# Substitutions in a minibinder against a Fusobacterium guanylyltransferase

The binder covered a patch of helices and loops on its target, a probable molybdenum cofactor guanylyltransferase from Fusobacterium, where aromatic and aliphatic side chains lay among polar and charged ones. No binder here was made or tested; structures and outcomes alike were computed.

Target sequence: MSRGVLILAGGKGSRMGYCQKGELLYNNSTFLDIIIENFRDEKIYISTKKEYCTDREVQYIYDTNVEYTPFEAIFNALDRCSEETLFIIGCDMPFITREIFLKLLEYLKNYSGVILYDENNLTYPLSAIYTKKLLPILEKMREKKNYKLKDIFENKNCLKLSMKDLEISKNYFININTFEDYEKYIK

Starting binder sequence: MSQEEALKVFELIIEGIPQKADQTEEGLQAVKERVFEFLKENGASDNDVEFAHNFITGVRSKFRERDAQ

Backbone model:
């Protein structure tokens, strides 16, 4: 029913070499600006630790935690936003489109969340639908100090969809993190 | 597509789409041809080329709607 988009711009963004590197910013555009434009017909929230200057109209959710994590960013957004449903987007995924979000929404129904998996069973939790129904699960995970996003979707009330069955290319989910060690980020 | 190829594809699109010339069918085709040439030179699959085609068309449409306002 009510829905929005949450762009995660706070974490590795403090080392924003790839989002602020000259070649990625030339022509007055950044990954963030492109993602905002792709979703301009949706209600957009940006999760961040610090203000970003953009000429787009968006709403910011400021993370006051000492360390920014995707888990806490998602929890805070689900808790604070008025929308029941949020599509989560990493700011380093410039190929994500609104059409992907709309496709996942077709399957949402009463599920708590919807996530895609590829032919290697790799899931994409930073390109997935989360609902407020996940808040109790997130609270439990936090109590156990489990911050692994993929574990959220092991809940029986979440839906996993095959990218192959939906004919969705993996190219939409490419992270462009320009020579940084993103394996540390995924840990 | 590799991350390096994806970065180059993204750069080619960003260079082409904001310009007024790329708001025409001729401009769109020019952006596509630059991207397709790069992908073919790097041995990209037909699926990668089809992805690029669909993505460029979608991105251009979003910018056209914005500029029309």
């Amino acid at each position: 029913m009510s829905r929005g988009v949450l762009i995660l711009a706070g974490g590795k963004g403090s080392r924003m070499g790839y989002c602020q590197k000259g070649e990625l910013l030339y022509n007055n555009s950044t990954f963030l600006d492109i993602i905002i434009e792709n979703f301009r017909d949706e209600k957009i929230y940006i999760s961040t630790k610090k203000e970003y200057c953009t000429d787009r109209e968006v709403q910011y959710i400021y993370d006051t935690n000492v360390e920014y994590t995707p888990f806490e960013a998602i929890f805070n957004a689900l808790d604070r936003c008025s929308e029941e449903t949020l599509f989560i987007i990493g700011c380093d995924m410039p190929f994500i489109t609104r059409e992907i979000f709309l496709k996942l929404l077709e399957y949402l129904k009463n599920y708590s969340g919807v996530i895609l998996y590829d032919e290697n069973n790799l899931t994409y939790p930073l390109s997935a639908i989360y609902t407020k129904k996940l808040l109790p699960i997130l609270e439990k995970m936090r109590e156990k100090k489990n911050y692994k996003l993929k574990d959220i979707f092991e809940n029986k009330n979440c839906l996993k969809l095959s990218m192959k069955d939906l004919e969705i290319s993996k190219n939409y989910f490419i992270n462009i993190n320009t020579f940084e060690d993103y394996e540390k980020y995924i840990k | 597509m590799s991350q390096e190829e994806a970065l180059k594809v993204f750069e080619l699109i960003i260079e082409g789409i904001p310009q007024k010339a790329d708001q025409t069918e001729e401009g769109l085709q020019a952006v596509k041809e630059r991207v397709f040439e790069f992908l073919k030179e790097n041995g990209a699959s037909d699926n990668d080329v089809e992805f690029a085609h669909n993505f460029i068309t979608g991105v251009r449409s979003k910018f056209r709607e914005r500029d029309a306002q």

The 69-residue binder laid helices 1 and 3 across target Phe31, Ile34, Pro94, Phe95, Ile174 and Ile176. Each variant was built on and compared with the baseline, the best design so far. Substitutions were carried forward only where a new baseline is noted.

## 1. Phe51Glu

Binder Phe51, in helix 3, rested against target Phe95, Asn171 and Tyr172. Per the model, Phe51Glu probably impaired recognition of the target. The variant could not be placed reliably, but a carboxylate was presumably a poor replacement for a ring beside aromatic neighbours.

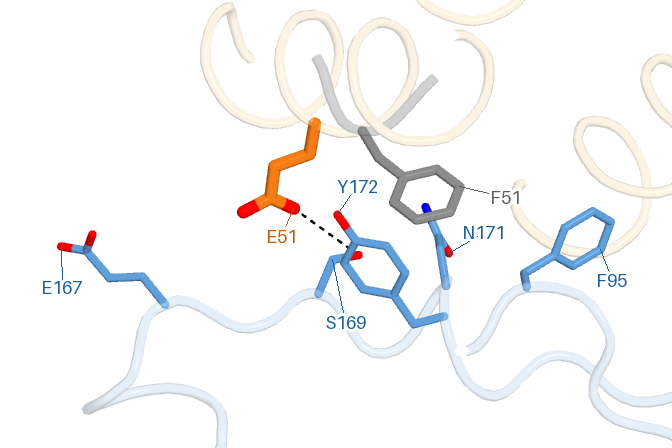
Phe51Glu near target Phe95, Asn171 and Tyr172, with the old side chain gray, the new one orange and target residues blue. The close-ups each come from a single predicted structure, whose polar contacts are dashed; the description keeps to bonds found in a majority of the models.

## 2. Phe10Met and Lys62Asn

Binder Phe10, in helix 1, touched target Phe31, Ile34 and Pro94, while Lys62, in helix 3, met target Glu37. By the model's reckoning, the Phe10Met and Lys62Asn variant was a stronger binder than the baseline, and it became the new baseline. Met10 traded target Ile34 for Phe95, Asn62 stayed against target Glu37, and binder Ile14 reached target Phe31. Flexible methionine may have settled well on the nonpolar surface, but either substitution could have been responsible.

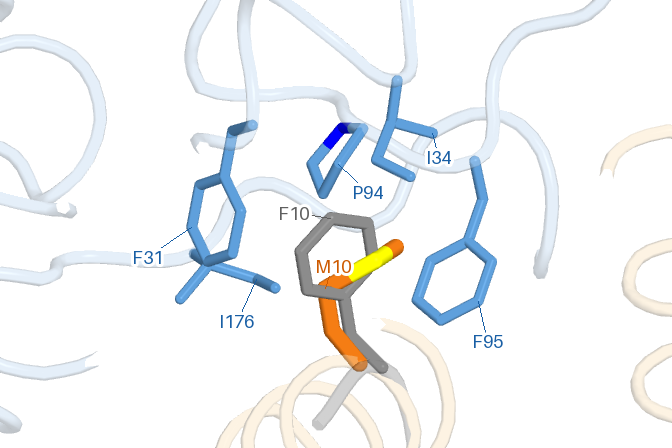
Phe10Met near target Phe31, Ile34, Pro94 and Phe95.

## 3. Asn47Glu

Binder Asn47, in helix 3, had no lasting contact with the target. Asn47Glu basically left predicted binding where it was. Glutamate found no partner either, which probably explained why the added charge mattered little.

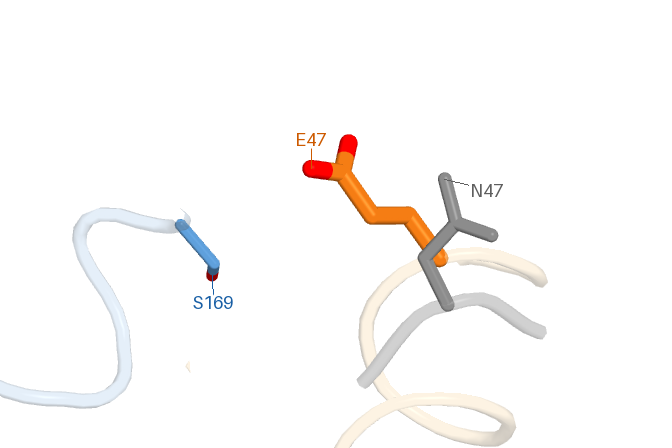
Asn47Glu near target Ser169.

## 4. Ala6Leu

Binder Ala6, in helix 1, sat against target Phe95, Ile174 and Ile176. Relative to the baseline, Ala6Leu greatly weakened the modelled association. No trustworthy arrangement of the complex emerged. Leucine probably needed more room than a site fitted around a methyl group could offer.

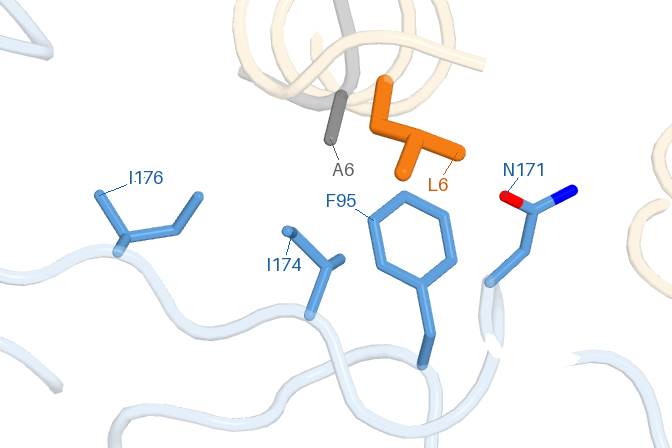
Ala6Leu near target Phe95, Ile174 and Ile176.

## 5. Glu5Leu, Pro18Asn and Asp22Tyr

Binder Glu5 and Pro18, in helix 1, and Asp22, in a loop, all lacked steady target contacts. Together, Glu5Leu, Pro18Asn and Asp22Tyr were predicted to be favorable for binding, giving a new baseline. None of the new residues engaged the target consistently, although binder Ile17 gained target Ile34 and binder Met1 lost target Phe95. Removing a proline may have steadied the helix, but that substitution was not tested alone.

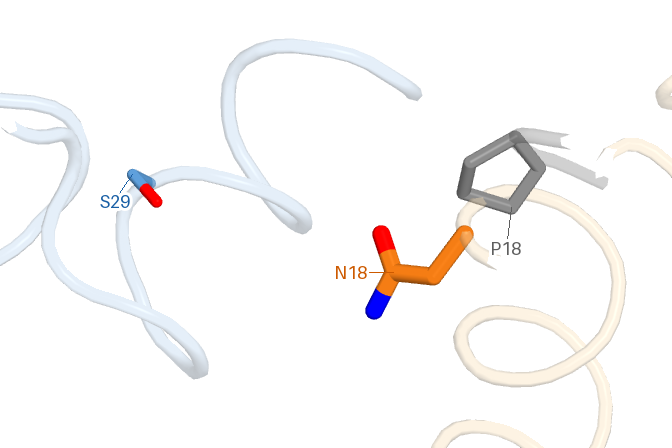
Pro18Asn near target Ser29.

## 6. Phe55Tyr

Binder Phe55, in helix 3, lay on target Ile34, Phe95 and Thr97. With Phe55Tyr, the complex was expected to be about as stable as before. Tyrosine kept target Phe95 and Thr97 and hydrogen-bonded to Asn38 and the Pro94 backbone. Lost packing, including that of binder Met10 and Ile17 against target Ile34, may have offset those bonds.

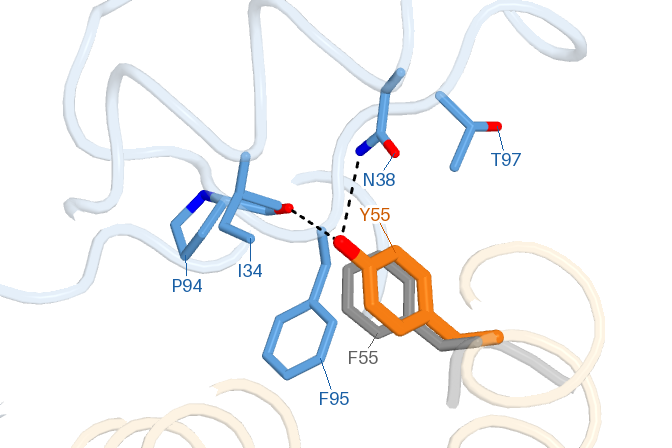
Phe55Tyr near target Asn38, Pro94, Phe95 and Thr97.

## 7. Arg60Phe

Binder Arg60, in helix 3, made no persistent target contact. Per the model, Arg60Phe probably enhanced recognition, and this variant became the baseline. Phe60 also stayed off the target. Binder Val59 gained target Ile34 as binder Met10 and Phe55 lost it, and binder Arg66 went from a salt bridge with target Glu37 to packing against it. These shifts did not clearly explain the gain, which may have arisen within the binder.

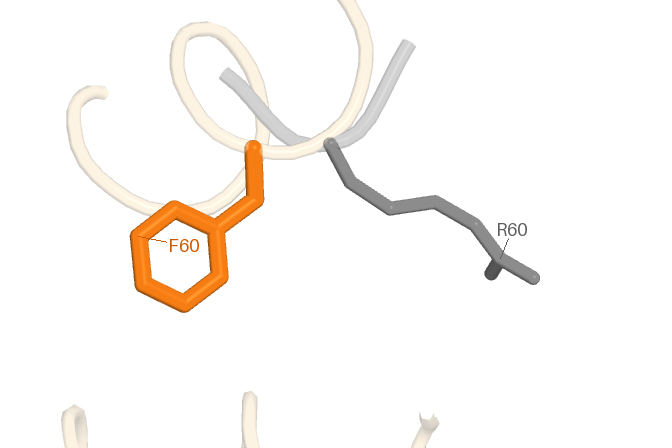
Arg60Phe, with no target residue close enough to be drawn.

## 8. Phe51Gln

Binder Phe51 now touched target Phe95, Ser169, Asn171 and Tyr172. By the model's reckoning, the Phe51Gln variant was a weaker binder than the baseline. Glutamine hydrogen-bonded to target Ser169 and Asn171 but gave up Phe95 and Tyr172. Polar bonds, which compete with water, apparently could not replace aromatic packing.

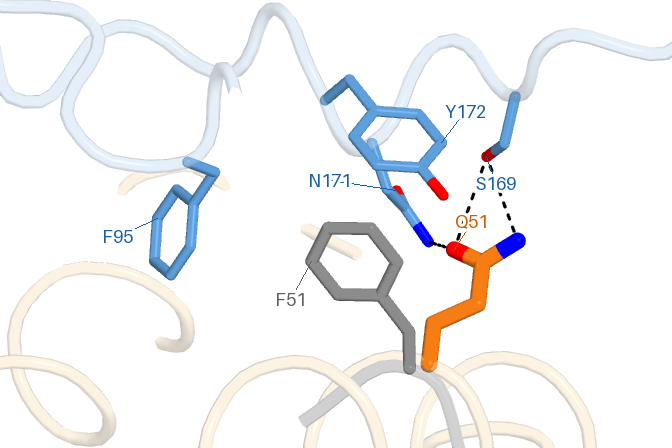
Phe51Gln near target Phe95, Ser169, Asn171 and Tyr172.

## 9. Ala6Ile and Phe55Leu

Binder Ala6 met target Phe95 and Ile174, while binder Phe55 covered target Pro94, Phe95 and Thr97. Ala6Ile with Phe55Leu pushed predicted binding sharply downward. Ile6 retained its partners, but Leu55 kept only target Phe95, which binder Phe51 lost. Binder Met1 and Gln3 also shed packing contacts. Crowding at position 6, reduced coverage at 55, or both could have loosened the interface.

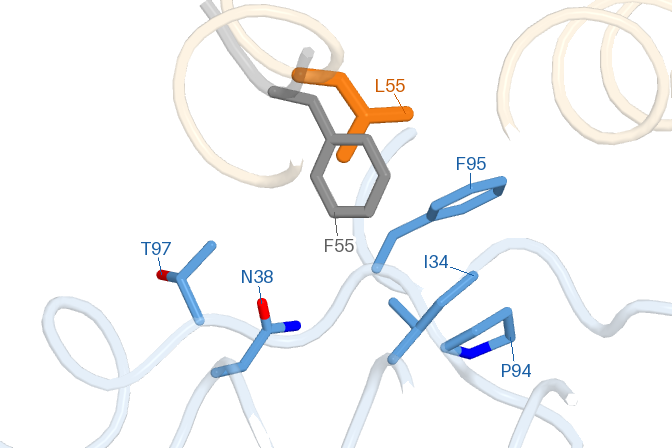
Phe55Leu near target Pro94, Phe95 and Thr97.

## 10. Ile14Gly and Gln69Asn

Binder Ile14, in helix 1, contacted target Tyr26, Ser29, Phe31 and Ile34, and the binder's terminal Gln69 grazed target Arg40. Relative to the baseline, Ile14Gly with Gln69Asn did not appreciably alter the modelled association. Gly14 only brushed target Thr30, and Asn69 still grazed target Arg40. Binder Met10 regained target Ile34, perhaps compensating, though the contacts did not fully explain this tolerance.

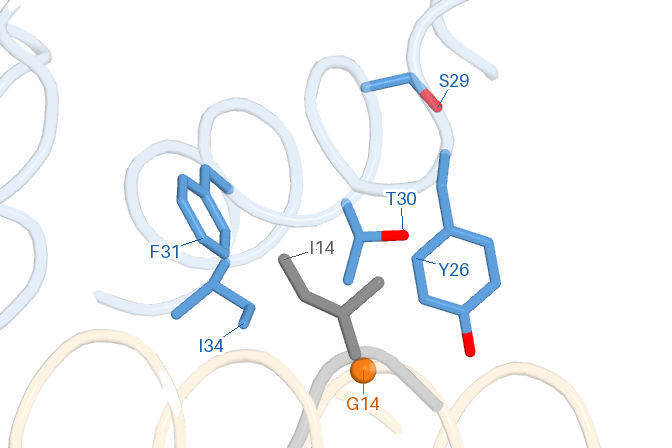
Ile14Gly near target Tyr26, Ser29, Phe31 and Ile34.

## 11. Ala6Leu and Leu7Trp

In binder helix 1, Ala6 faced target Phe95 and Ile174, and Leu7 faced target Ile176. Ala6Leu with Leu7Trp was computed to be unfavorable for binding. Leu6 kept alanine's partners, Trp7 added target Phe31, and binder Gln3 hydrogen-bonded to target Asn177. However, binder Met1 lost target Ile174 and binder Phe51 lost target Ser169. Given variant 4, bulk at position 6 was the likelier cause.

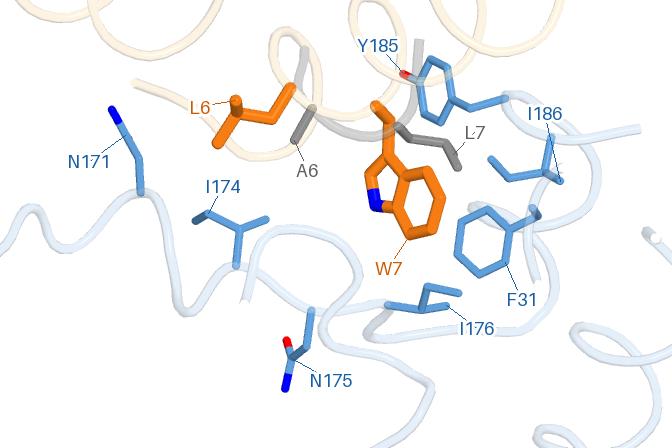
Leu7Trp and Ala6Leu near target Phe31, Ile174 and Ile176.

## 12. Met10Leu

Binder Met10 nestled among target Phe31, Pro94, Phe95 and Ile176. Once the binder acquired Met10Leu, the complex was predicted to remain about as stable. Leucine kept all these partners except Phe31, suggesting that a similarly sized nonpolar side chain sufficed.

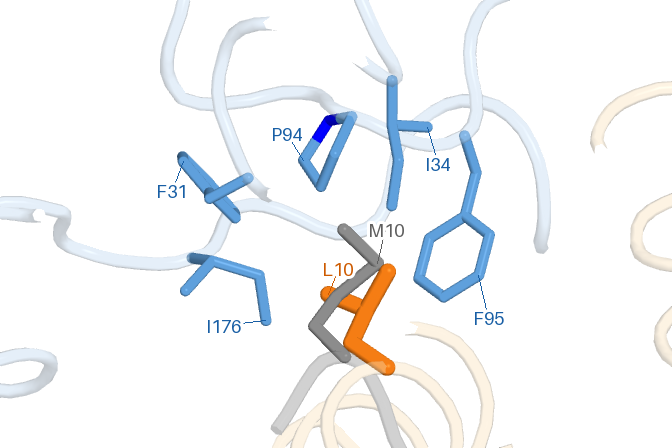
Met10Leu near target Phe31, Pro94, Phe95 and Ile176.

## 13. Glu4Leu, Ile14Val and Asn62Gln

Binder Glu4, in helix 1, had no regular target partner, and Ile14 touched target Tyr26, Ser29, Phe31 and Ile34. Binder Asn62 hydrogen-bonded to target Asn38 and the Glu37 backbone. Per the model, Glu4Leu, Ile14Val and Asn62Gln together probably impaired recognition. Leu4 reached target Asp181, Tyr182 and Tyr185, while Val14 touched only target Thr30 and Phe31. The longer Gln62 lay against target Glu37 and Arg40 without asparagine's hydrogen bonds. Since position 14 had tolerated glycine, losing those bonds was a plausible but unisolated cause.

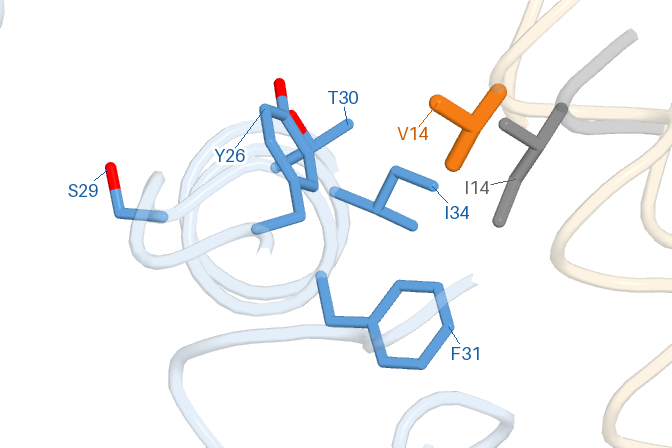
Ile14Val near target Tyr26, Thr30, Phe31 and Ile34.

## 14. Met10Phe

Met10Phe restored the starting residue where binder Met10 touched target Phe31, Pro94, Phe95 and Ile176. By the model's reckoning, this variant was about as good a binder as the baseline. The ring kept those partners and added target Ile34, while binder Leu7 lost target Ile176. The tie hinted that Lys62Asn had mattered more in variant 2, although the background had since changed.

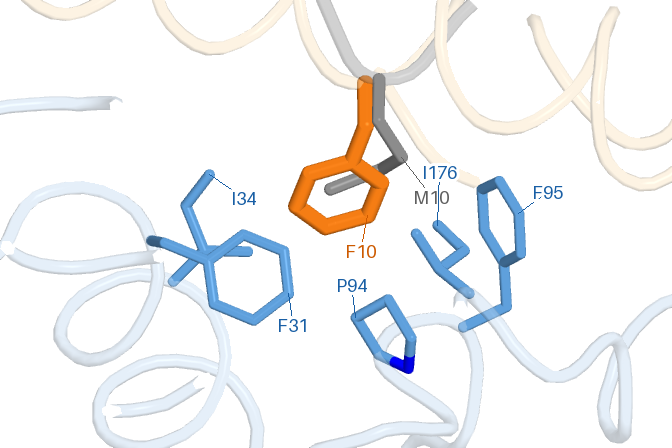
Met10Phe near target Phe31, Ile34, Phe95 and Ile176.

## 15. Phe51Trp and Phe55Trp

Binder Phe51 and Phe55 shared target Phe95, the former also touching target Ser169, Asn171 and Tyr172, the latter Pro94 and Thr97. Phe51Trp with Phe55Trp basically pushed predicted binding neither way. Trp51 lost only target Ser169. Trp55 lay on target Ile34, Phe95, Thr97 and Tyr172 and hydrogen-bonded to the Phe95 backbone, while binder Val59 lost target Ile34. Larger rings apparently fitted without net benefit.

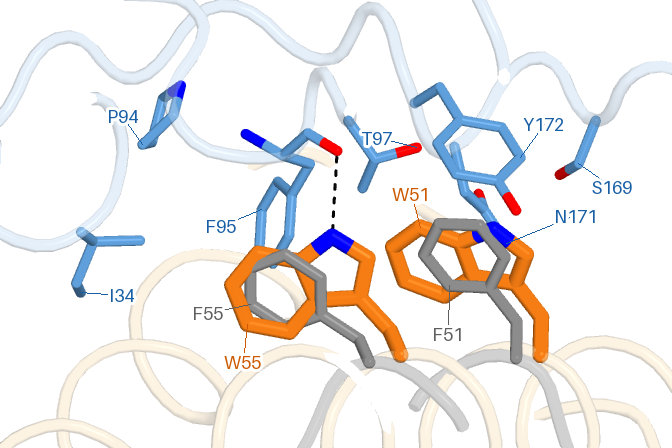
Phe55Trp and Phe51Trp near target Ile34, Phe95, Thr97 and Tyr172.

## 16. Ile17Tyr

Binder Ile17, in helix 1, leaned on target Ile34. Relative to the baseline, Ile17Tyr weakened the predicted association. Tyrosine met target Ser29 instead, binder Ile14 lost target Tyr26, and binder Val59 lost target Ile34. The long ring probably disturbed packing that compact isoleucine allowed.

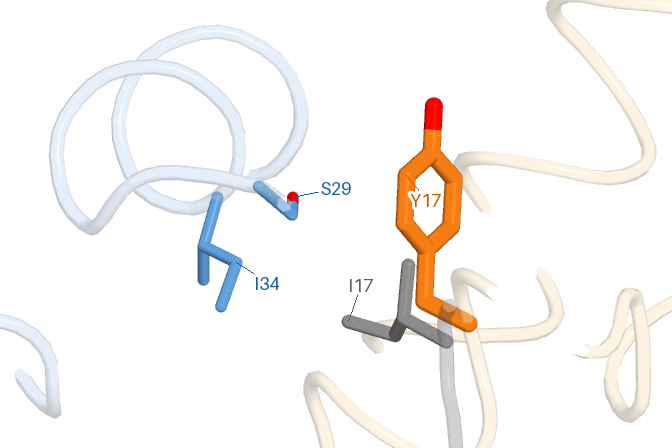
Ile17Tyr near target Ser29 and Ile34.

## The best design and what the predictions favored

Variant 7 was the best overall, with far better predicted binding than the start and a confidently modelled interface. It carried Glu5Leu, Phe10Met, Pro18Asn, Asp22Tyr, Arg60Phe and Lys62Asn.

Final binder sequence: MSQELALKVMELIIEGINQKAYQTEEGLQAVKERVFEFLKENGASDNDVEFAHNFITGVFSNFRERDAQ

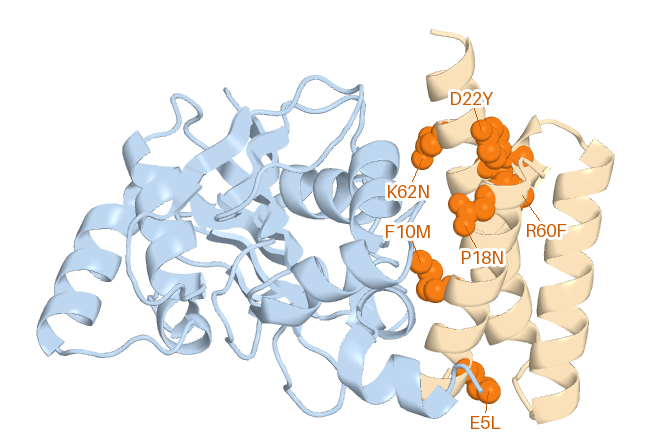
The final complex, with the target pale blue, the binder pale orange and side chains that differ from the start as orange spheres.

The predictions favored a binder that enclosed target Phe95 with a small alanine at position 6, aromatic rings at 51 and 55, and a nonpolar residue at 10, where methionine, leucine and phenylalanine served about equally. Binder Ile17, Val59 and Phe63 covered target Ile34. At the polar edge, binder Asn62 hydrogen-bonded to target Glu37 and Asn38, binder Asp48 to target Asn171 and, in the final model, binder Asn18 to target Ser29. Phenylalanine was preferred to arginine at binder position 60, despite lying off the interface.

The predictions argued against bulk at binder position 6, glutamate or glutamine at 51, and tyrosine at 17. New hydrogen bonds brought no predicted gain where they came at the expense of nonpolar packing.